# Nanobody variants against a RelE/ParE family toxin

The target was a type II toxin-antitoxin system RelE/ParE family toxin.

Target sequence: MVWKIEYSPRVVKAFKKDLDHEIVRRMVAKLEEAAALDDPTEMAKPMQGGLKGLWSYRIAGGYRVIADVQPDRLVILAVDAGPRRSVYER

Starting nanobody, numbered sequentially along the chain: QWQLVESGGGLVQAGGSLRLSCTASYFAFYLLHVGWYRQTAGNEREWVAWIKRDGSTNYADSVKGRFTISRDNAKNTVYLQMNSLKPEDTAVYYCAAAFNDNRGPDDIDYWGQGTPVTVSS

In silico complex, binder last:
């Protein structure tokens, strides 16, 4: 399977304005690693409650990327990114 | 901070060649899709060429077969080889980079300052 990575406008804004470039590098690298798997969610934790259906990828240094993993399109859509306190999962 | 710095522009005779370069200062280019746009006075920027993060390329019809985009991720550099230049290729050429593979001007995340190219007849 060939998964593609997409970034929502919220995540692009965070990459440009809110996150250090080294953290952005780590986030992109994590998603690239996930995209290389047949099932990208094997590297993620499922979100709960009102965020059920989304996935959380842990990034070194206390950061997270929240993704909508879409098997019908073979797309990993990053919908939020930041330190764990500021993303959907608190 | 991201900086994109173009070089290689100048004055050239019709039928000649130029090679443009664009180098990123702080971030590995391999994470981005990168391309070239050009602009003449009084007009909107026109897309010229695009190279995706995976290395696949696309070209505007007006430059297919004459221009080649390439990237050297180890040097954080993208190139535009421009052959068989015509006077209508005269423009300011801008390097552009984006996290997503969307080439509308509003979808570009970083722009260079531009390098002028003049093709005389």
């Amino acid at each position: 399977m060939v998964w593609k990575i997409e970034y929502s406008p919220r995540v692009v804004k965070a990459f440009k304005k809110d996150l250090d470039h080294e953290i952005v590098r780590r986030m992109v690298a994590k998603l690239e690693e996930a995209a290389a798997l047949d099932d990208p969610t094997e590297m993620a934790k499922p979100m709960q409650g009102g965020l059920k259906g989304l996935w959380s990828y842990r990034i070194a240094g206390g950061y997270r990327v929240i993704a909508d993993v879409q098997p019908d399109r073979l797309v990993i859509l990053a919908v939020d990114a930041g330190p764990r306190r500021s993303v959907y999962e608190r | 901070q991201w900086q994109l710095v173009e070089s290689g522009g100048g004055l050239v005779q019709a039928g000649g060649s130029l090679r443009l370069s664009c180098t990123a200062s702080y971030f590995a280019f391999y994470l981005l899709h990168v391309g070239w746009y050009r602009q003449t006075a009084g007009n909107e920027r026109e897309w010229v060429a695009w190279i995706k993060r995976d290395g696949s390329t696309n070209y505007a019809d007006s430059v297919k077969g004459r221009f080649t985009i390439s990237r050297d991720n180890a040097k954080n550099t993208v190139y535009l080889q421009m052959n068989s230049l015509k006077p209508e290729d005269t423009a300011v050429y801008y390097c552009a980079a984006a996290f997503n593979d969307n080439r509308g001007p509003d979808d570009i995340d970083y722009w260079g300052q531009g390098t002028p190219v003049t093709v005389s007849s």

All structures and effects on binding described here were computed, and none was measured.

## Round 1: N100G/Y110N

When N100G/Y110N was assessed, the binder was predicted to fall far short of the starting design, which remained the current lead. In CDR3, N100 had packed against target Y7 and hydrogen-bonded to its backbone, while Y110 had rested on target K16. The variant could not be placed reliably, perhaps because glycine has no side chain and asparagine offers lysine little packing surface.

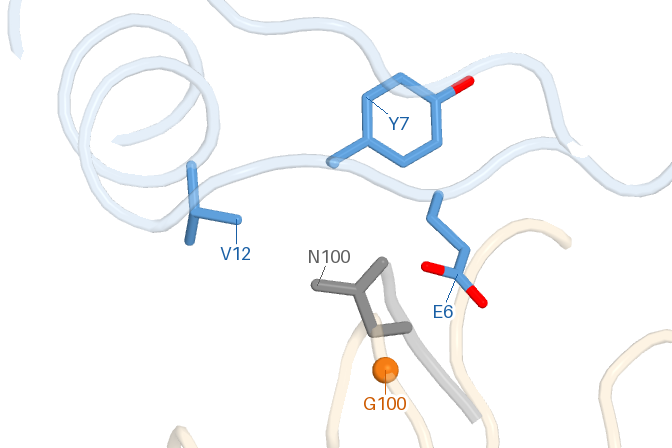
N100G near target E6, Y7 and V12, with the old side chain gray, the new one orange and target residues blue. Dashes in these pictures mark polar contacts in a single prediction; the discussion ignores those that don't recur across predictions.

## Round 2: F27T

In the prediction, F27T looked like neither a better nor a worse binder than the current lead, and it was not kept. The CDR1 phenylalanine had lain against target H21, which threonine only grazed, suggesting that this ring contact contributed little.

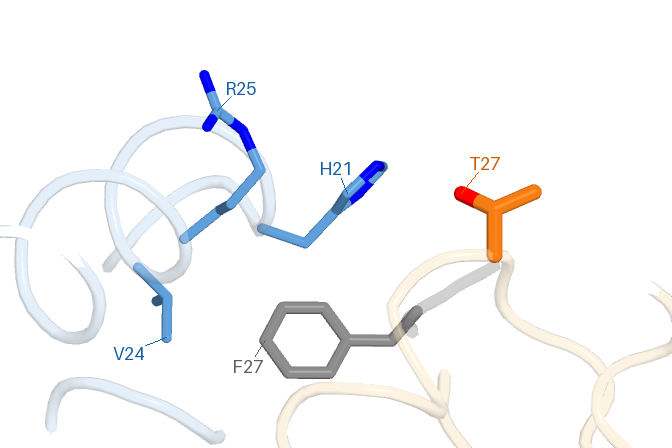
F27T beside target H21, V24 and R25.

## Round 3: Y30W/Y110Q

For Y30W/Y110Q, much weaker binding was computed. Y30 in CDR1 had only brushed target R25, whereas Y110 had packed against target K16. With no dependable pose for the variant, the added bulk at 30 could not be separated from the lost ring at 110.

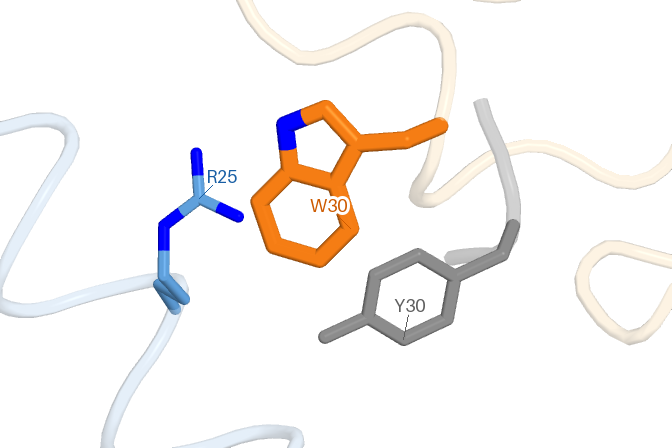
Y30W beside target R25.

## Round 4: L31I/K52T

With L31I/K52T, the binder was predicted to outperform the current lead, and it took over that role. In CDR1, L31 had contacted target R25 and V28, and isoleucine retained V28. In CDR2, K52 had sat close to target K4, whereas threonine made no stable contact. Relief of repulsion between the lysines was a plausible reason, although neither edit was tested alone.

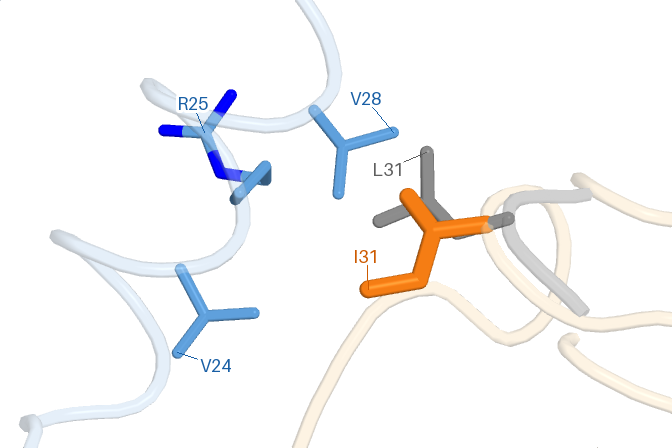
L31I with target V24, R25 and V28.

## Round 5: Y26V/N100S

As modelled, Y26V/N100S looked like a far worse binder than the current lead and had no reliable pose. Y26 in CDR1 had scarcely reached target H21, so suspicion fell mainly on position 100, where serine may have been too short to reproduce the hydrogen bond to target Y7.

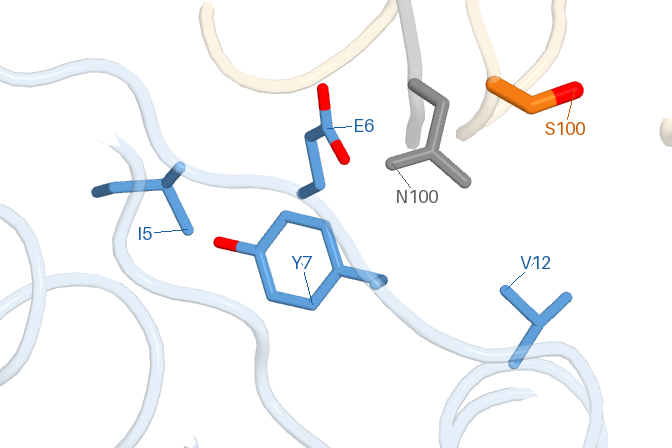
N100S with target I5, E6, Y7 and V12.

## Round 6: R53Y/N100M

Computed binding for R53Y/N100M was much weaker, and the binder's placement was uncertain. R53 in CDR2 had formed a salt bridge with target E32, and N100 had bonded to the backbone of target Y7. Tyrosine lacks the charge for the first interaction and methionine the amide for the second.

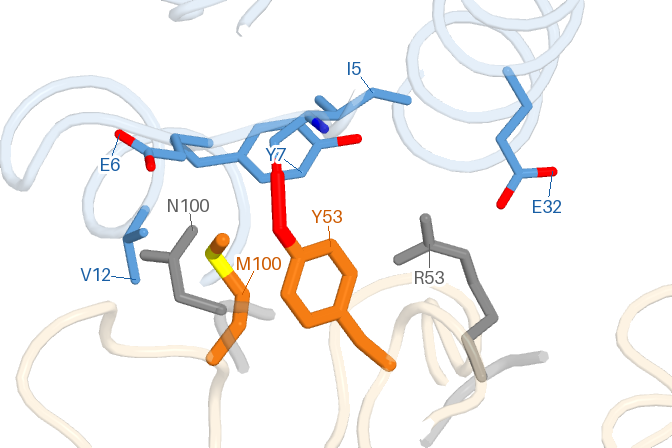
N100M and R53Y with target residues including Y7 and E32.

## Round 7: N100S/Y110T

On assessment, N100S/Y110T was predicted to underperform the current lead by a wide margin. Smaller side chains replaced the CDR3 residues that had engaged target Y7 and K16. The loop may have lost support at both points, but no trustworthy structure was available to confirm it.

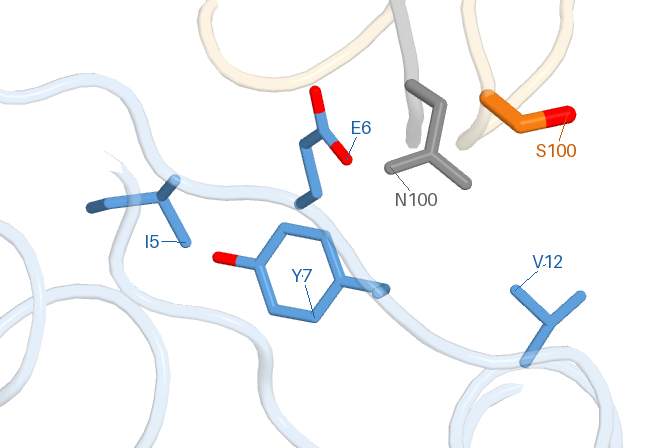
N100S near target I5, E6, Y7 and V12.

## Round 8: F27S/R53Y/F99M

The F27S/R53Y/F99M variant looked far worse than the current lead in the prediction, with no convincing pose. F27 had contacted target H21, R53 had paired with target E32, and F99 in CDR3 had nestled against target Y7, V12 and F15. Flexible methionine might have filled that hydrophobic patch less well than a ring, though any of the edits could have been responsible.

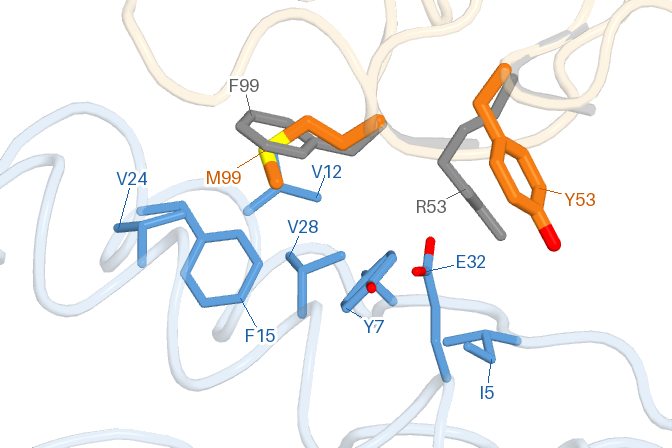
F99M and R53Y laid onto the earlier design's pose, near target Y7, V12, F15 and E32.

## Round 9: Y30M/R53L/F99Y

For Y30M/R53L/F99Y, the calculation gave weaker binding. M30 lost a marginal contact with target R25, which binder I31 now reached, and L53 lay against target E32 without a salt bridge. Y99 kept target Y7 and F15 but exchanged V12 for V24, possibly because its hydroxyl shifted the ring within a nonpolar site.

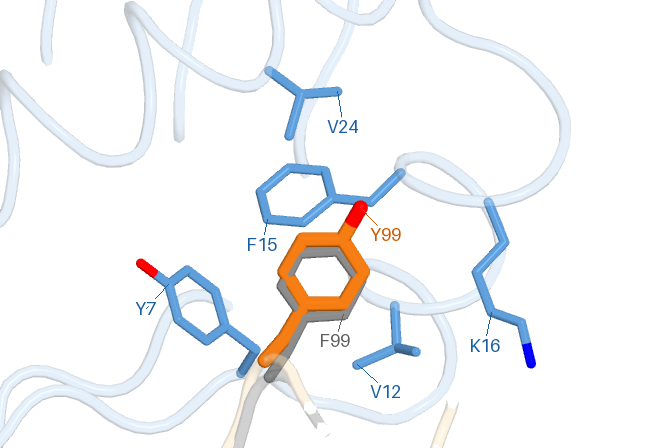
F99Y among target Y7, V12, F15, K16 and V24.

## Round 10: D54R

Assessed alone, D54R was predicted to outperform the current lead by far, and it was carried forward. The CDR2 aspartate had made no lasting contact. Arginine formed a salt bridge with target E32 and a hydrogen bond to the backbone of target W3, so its length and positive charge probably both helped. Elsewhere, binder D109 gained a salt bridge with target K16.

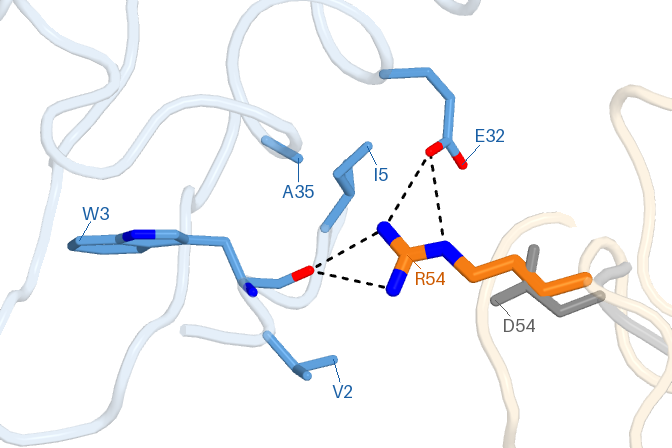
D54R with target V2, W3, I5, E32 and A35.

## Round 11: Y30K/I31M/N100Y

The modelled Y30K/I31M/N100Y variant looked like a much worse binder and could not be positioned with confidence. In the current lead, Y30 packed against target R25, I31 against R25 and V28, and N100 against Y7, to which it also hydrogen-bonded. Lysine may have repelled R25, and tyrosine may have been too bulky for the asparagine's place.

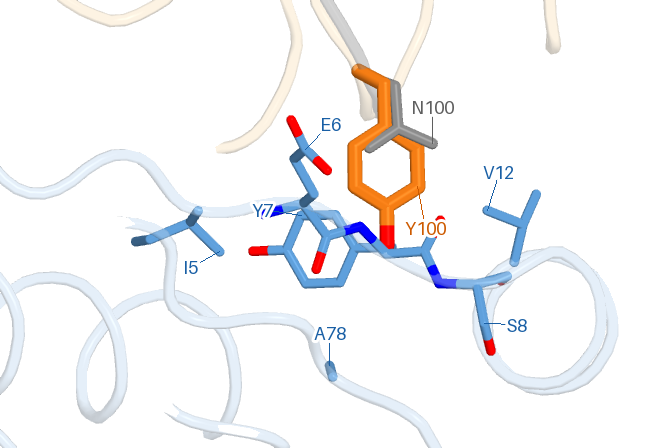
N100Y laid onto the earlier design's pose, near target I5, E6, Y7 and S8.

## Round 12: Y26T/F27L/R54I

Y26T/F27L/R54I was computed to bind more weakly. Both CDR1 rings had rested on target H21; T26 now only skimmed it, and L27 lay against target R25 instead. I54 lost both links to target W3 and E32, a likely cost given what arginine alone had brought.

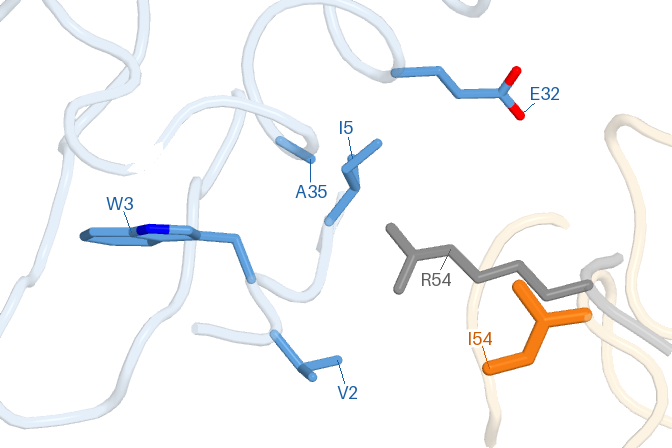
R54I with target V2, W3, I5, E32 and A35.

## Round 13: R53Q/N100S

With R53Q/N100S, the binder was predicted to trail the current lead badly, and no reliable complex emerged. Glutamine removed one of the charges facing target E32, while serine again shortened the side chain that had held target Y7. The presence of binder R54 evidently did not compensate.

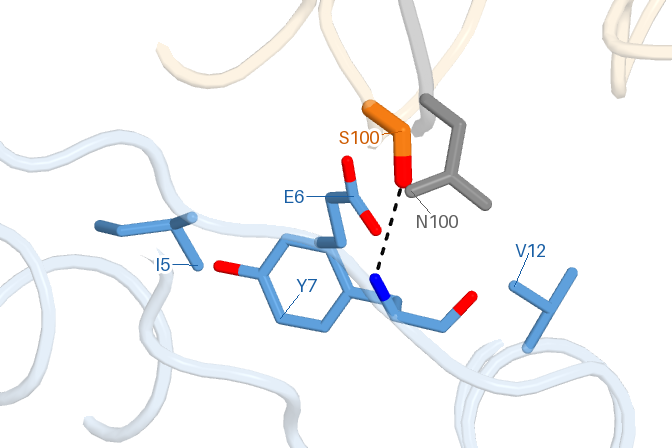
N100S beside target I5, E6, Y7 and V12.

## Round 14: Y26R/F99W/D109N

Y26R/F99W/D109N looked, by computation, like a far worse binder than the current lead. R26 gave up the contact with target H21, and W99 retained target V12, F15 and V24 but lost Y7. D109 in CDR3 had held target K16 through packing, a backbone hydrogen bond and a salt bridge, whereas neutral N109 merely grazed V12 and K16. These losses may have added up.

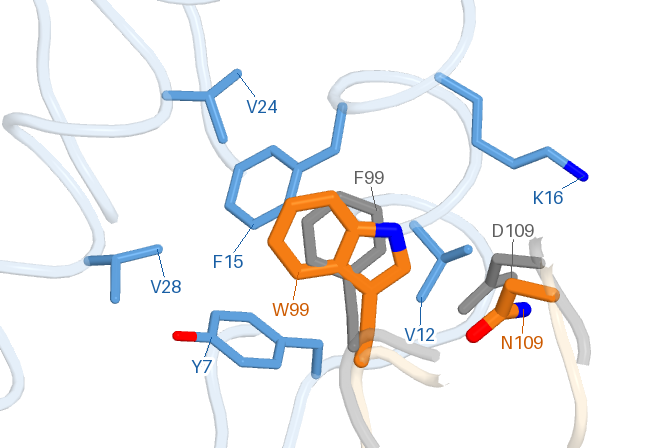
F99W and D109N with target residues including Y7, V12, F15 and K16.

## Round 15: Y26F/I31T/Y110L

For Y26F/I31T/Y110L, weaker binding was computed. F26 preserved the contact with target H21, and L110, like the tyrosine before it, hardly reached target K16. The smaller, more polar T31 kept target V28 but lost R25, and binder F99 lost target Y7 and V24. New packing of binder W2 on target V24 and binder F27 on target E22 apparently did not offset this.

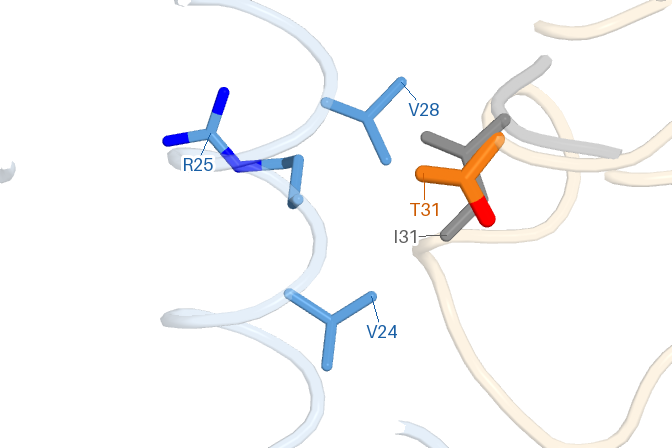
I31T with target V24, R25 and V28.

## Round 16: I31V/R53H/Y110G

When assessed, I31V/R53H/Y110G was predicted to perform far below the current lead. V31 lost target R25, H53 replaced the salt bridge to target E32 with a hydrogen bond, and G110 made no stable contact. Binder W2 gained target K16, but R54 lost its bond to target W3, F99 its packing on V24 and N100 its packing on Y7, suggesting a general loosening.

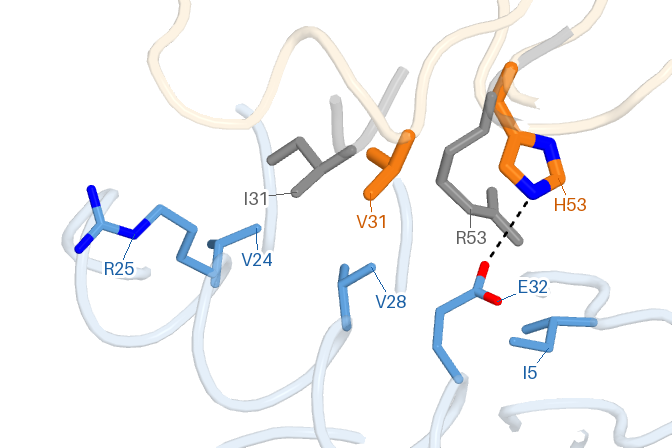
I31V and R53H with target residues including R25, V28 and E32.

## Round 17: I31V/R53K

The I31V/R53K variant looked like a far worse binder in the prediction. V31 again kept target V28 and lost R25, while K53 preserved the salt bridge with target E32. Side-chain shape may have mattered more than charge, but the contacts did not explain so large a drop.

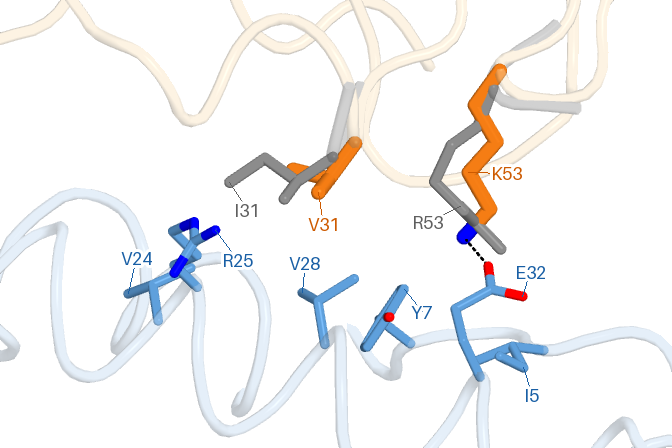
R53K and I31V near target V24, R25, V28 and E32.

## Round 18: Y30D/Y110F

For Y30D/Y110F, tighter binding was computed, and the variant became the current lead. D30 turned packing against target R25 into a salt bridge, and F110 settled against target K16, which tyrosine had only brushed. Either gain may have outweighed the loss of binder F99's contact with target V24 and of D109's salt bridge with target K16.

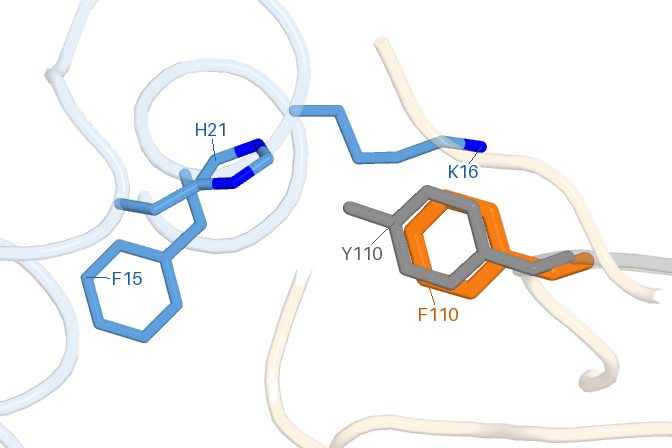
Y110F with target F15, K16 and H21.

## Round 19: F29L/D30S/R53M

With F29L/D30S/R53M, the binder was predicted to outperform the current lead, and all three edits were kept. Position 29 in CDR1 made no stable contact before or after, and S30 gave up the salt bridge with target R25. M53 kept arginine's packing on target V28 and lay against E32 without a salt bridge, while binder A28 gained a backbone hydrogen bond to target H21. CDR1 may have seated better, but the contacts did not fully explain a gain that came with two lost salt bridges.

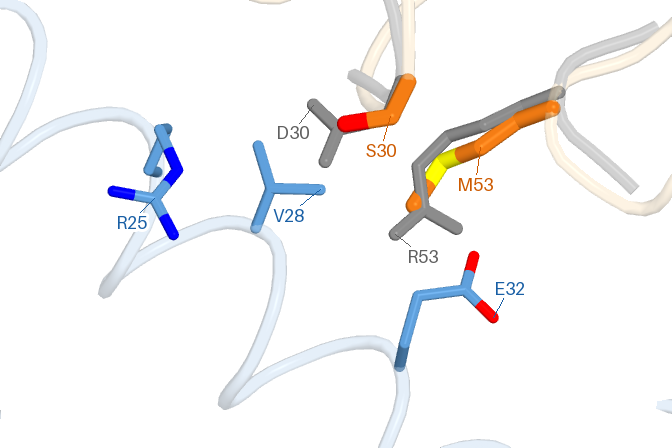
R53M and D30S with target R25, V28 and E32.

## The final design and what the predictions favored

The round 19 variant was the best overall and was predicted to bind far better than the start. It carried F29L/Y30S/L31I/K52T/R53M/D54R/Y110F.

Final sequence: QWQLVESGGGLVQAGGSLRLSCTASYFALSILHVGWYRQTAGNEREWVAWITMRGSTNYADSVKGRFTISRDNAKNTVYLQMNSLKPEDTAVYYCAAAFNDNRGPDDIDFWGQGTPVTVSS

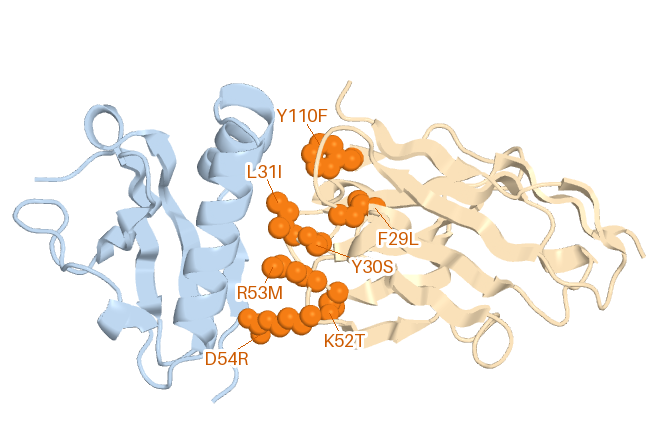
The whole final complex, with the target pale blue, the binder pale orange and side chains that differ from the start as orange spheres.

The predictions most clearly favored arginine at binder position 54, reaching target E32 and the W3 backbone; this was the only gain isolated to one edit. In CDR3 they favored phenylalanine at 99 on target Y7, V12 and F15, asparagine at 100 on the Y7 backbone, and aspartate at 109 with an aromatic ring at 110 against target K16.

Along the target's helical surface, they favored isoleucine at 31 against H21, R25 and V28, with binder W2, F27 and the A28 backbone also meeting H21. Position 53 suited a long side chain, arginine or methionine, against target V28 and E32, and needed no charge in the final design. Positions 27 and 30 were more tolerant.

The predictions argued against replacing N100, since every such variant lacked a reliable pose. They also disfavored exchanging F99 or D109, placing small or nonaromatic residues at 110, shrinking I31, and setting lysines near target K4 or R25. Each of these cautions rested on combined edits and so remained an inference.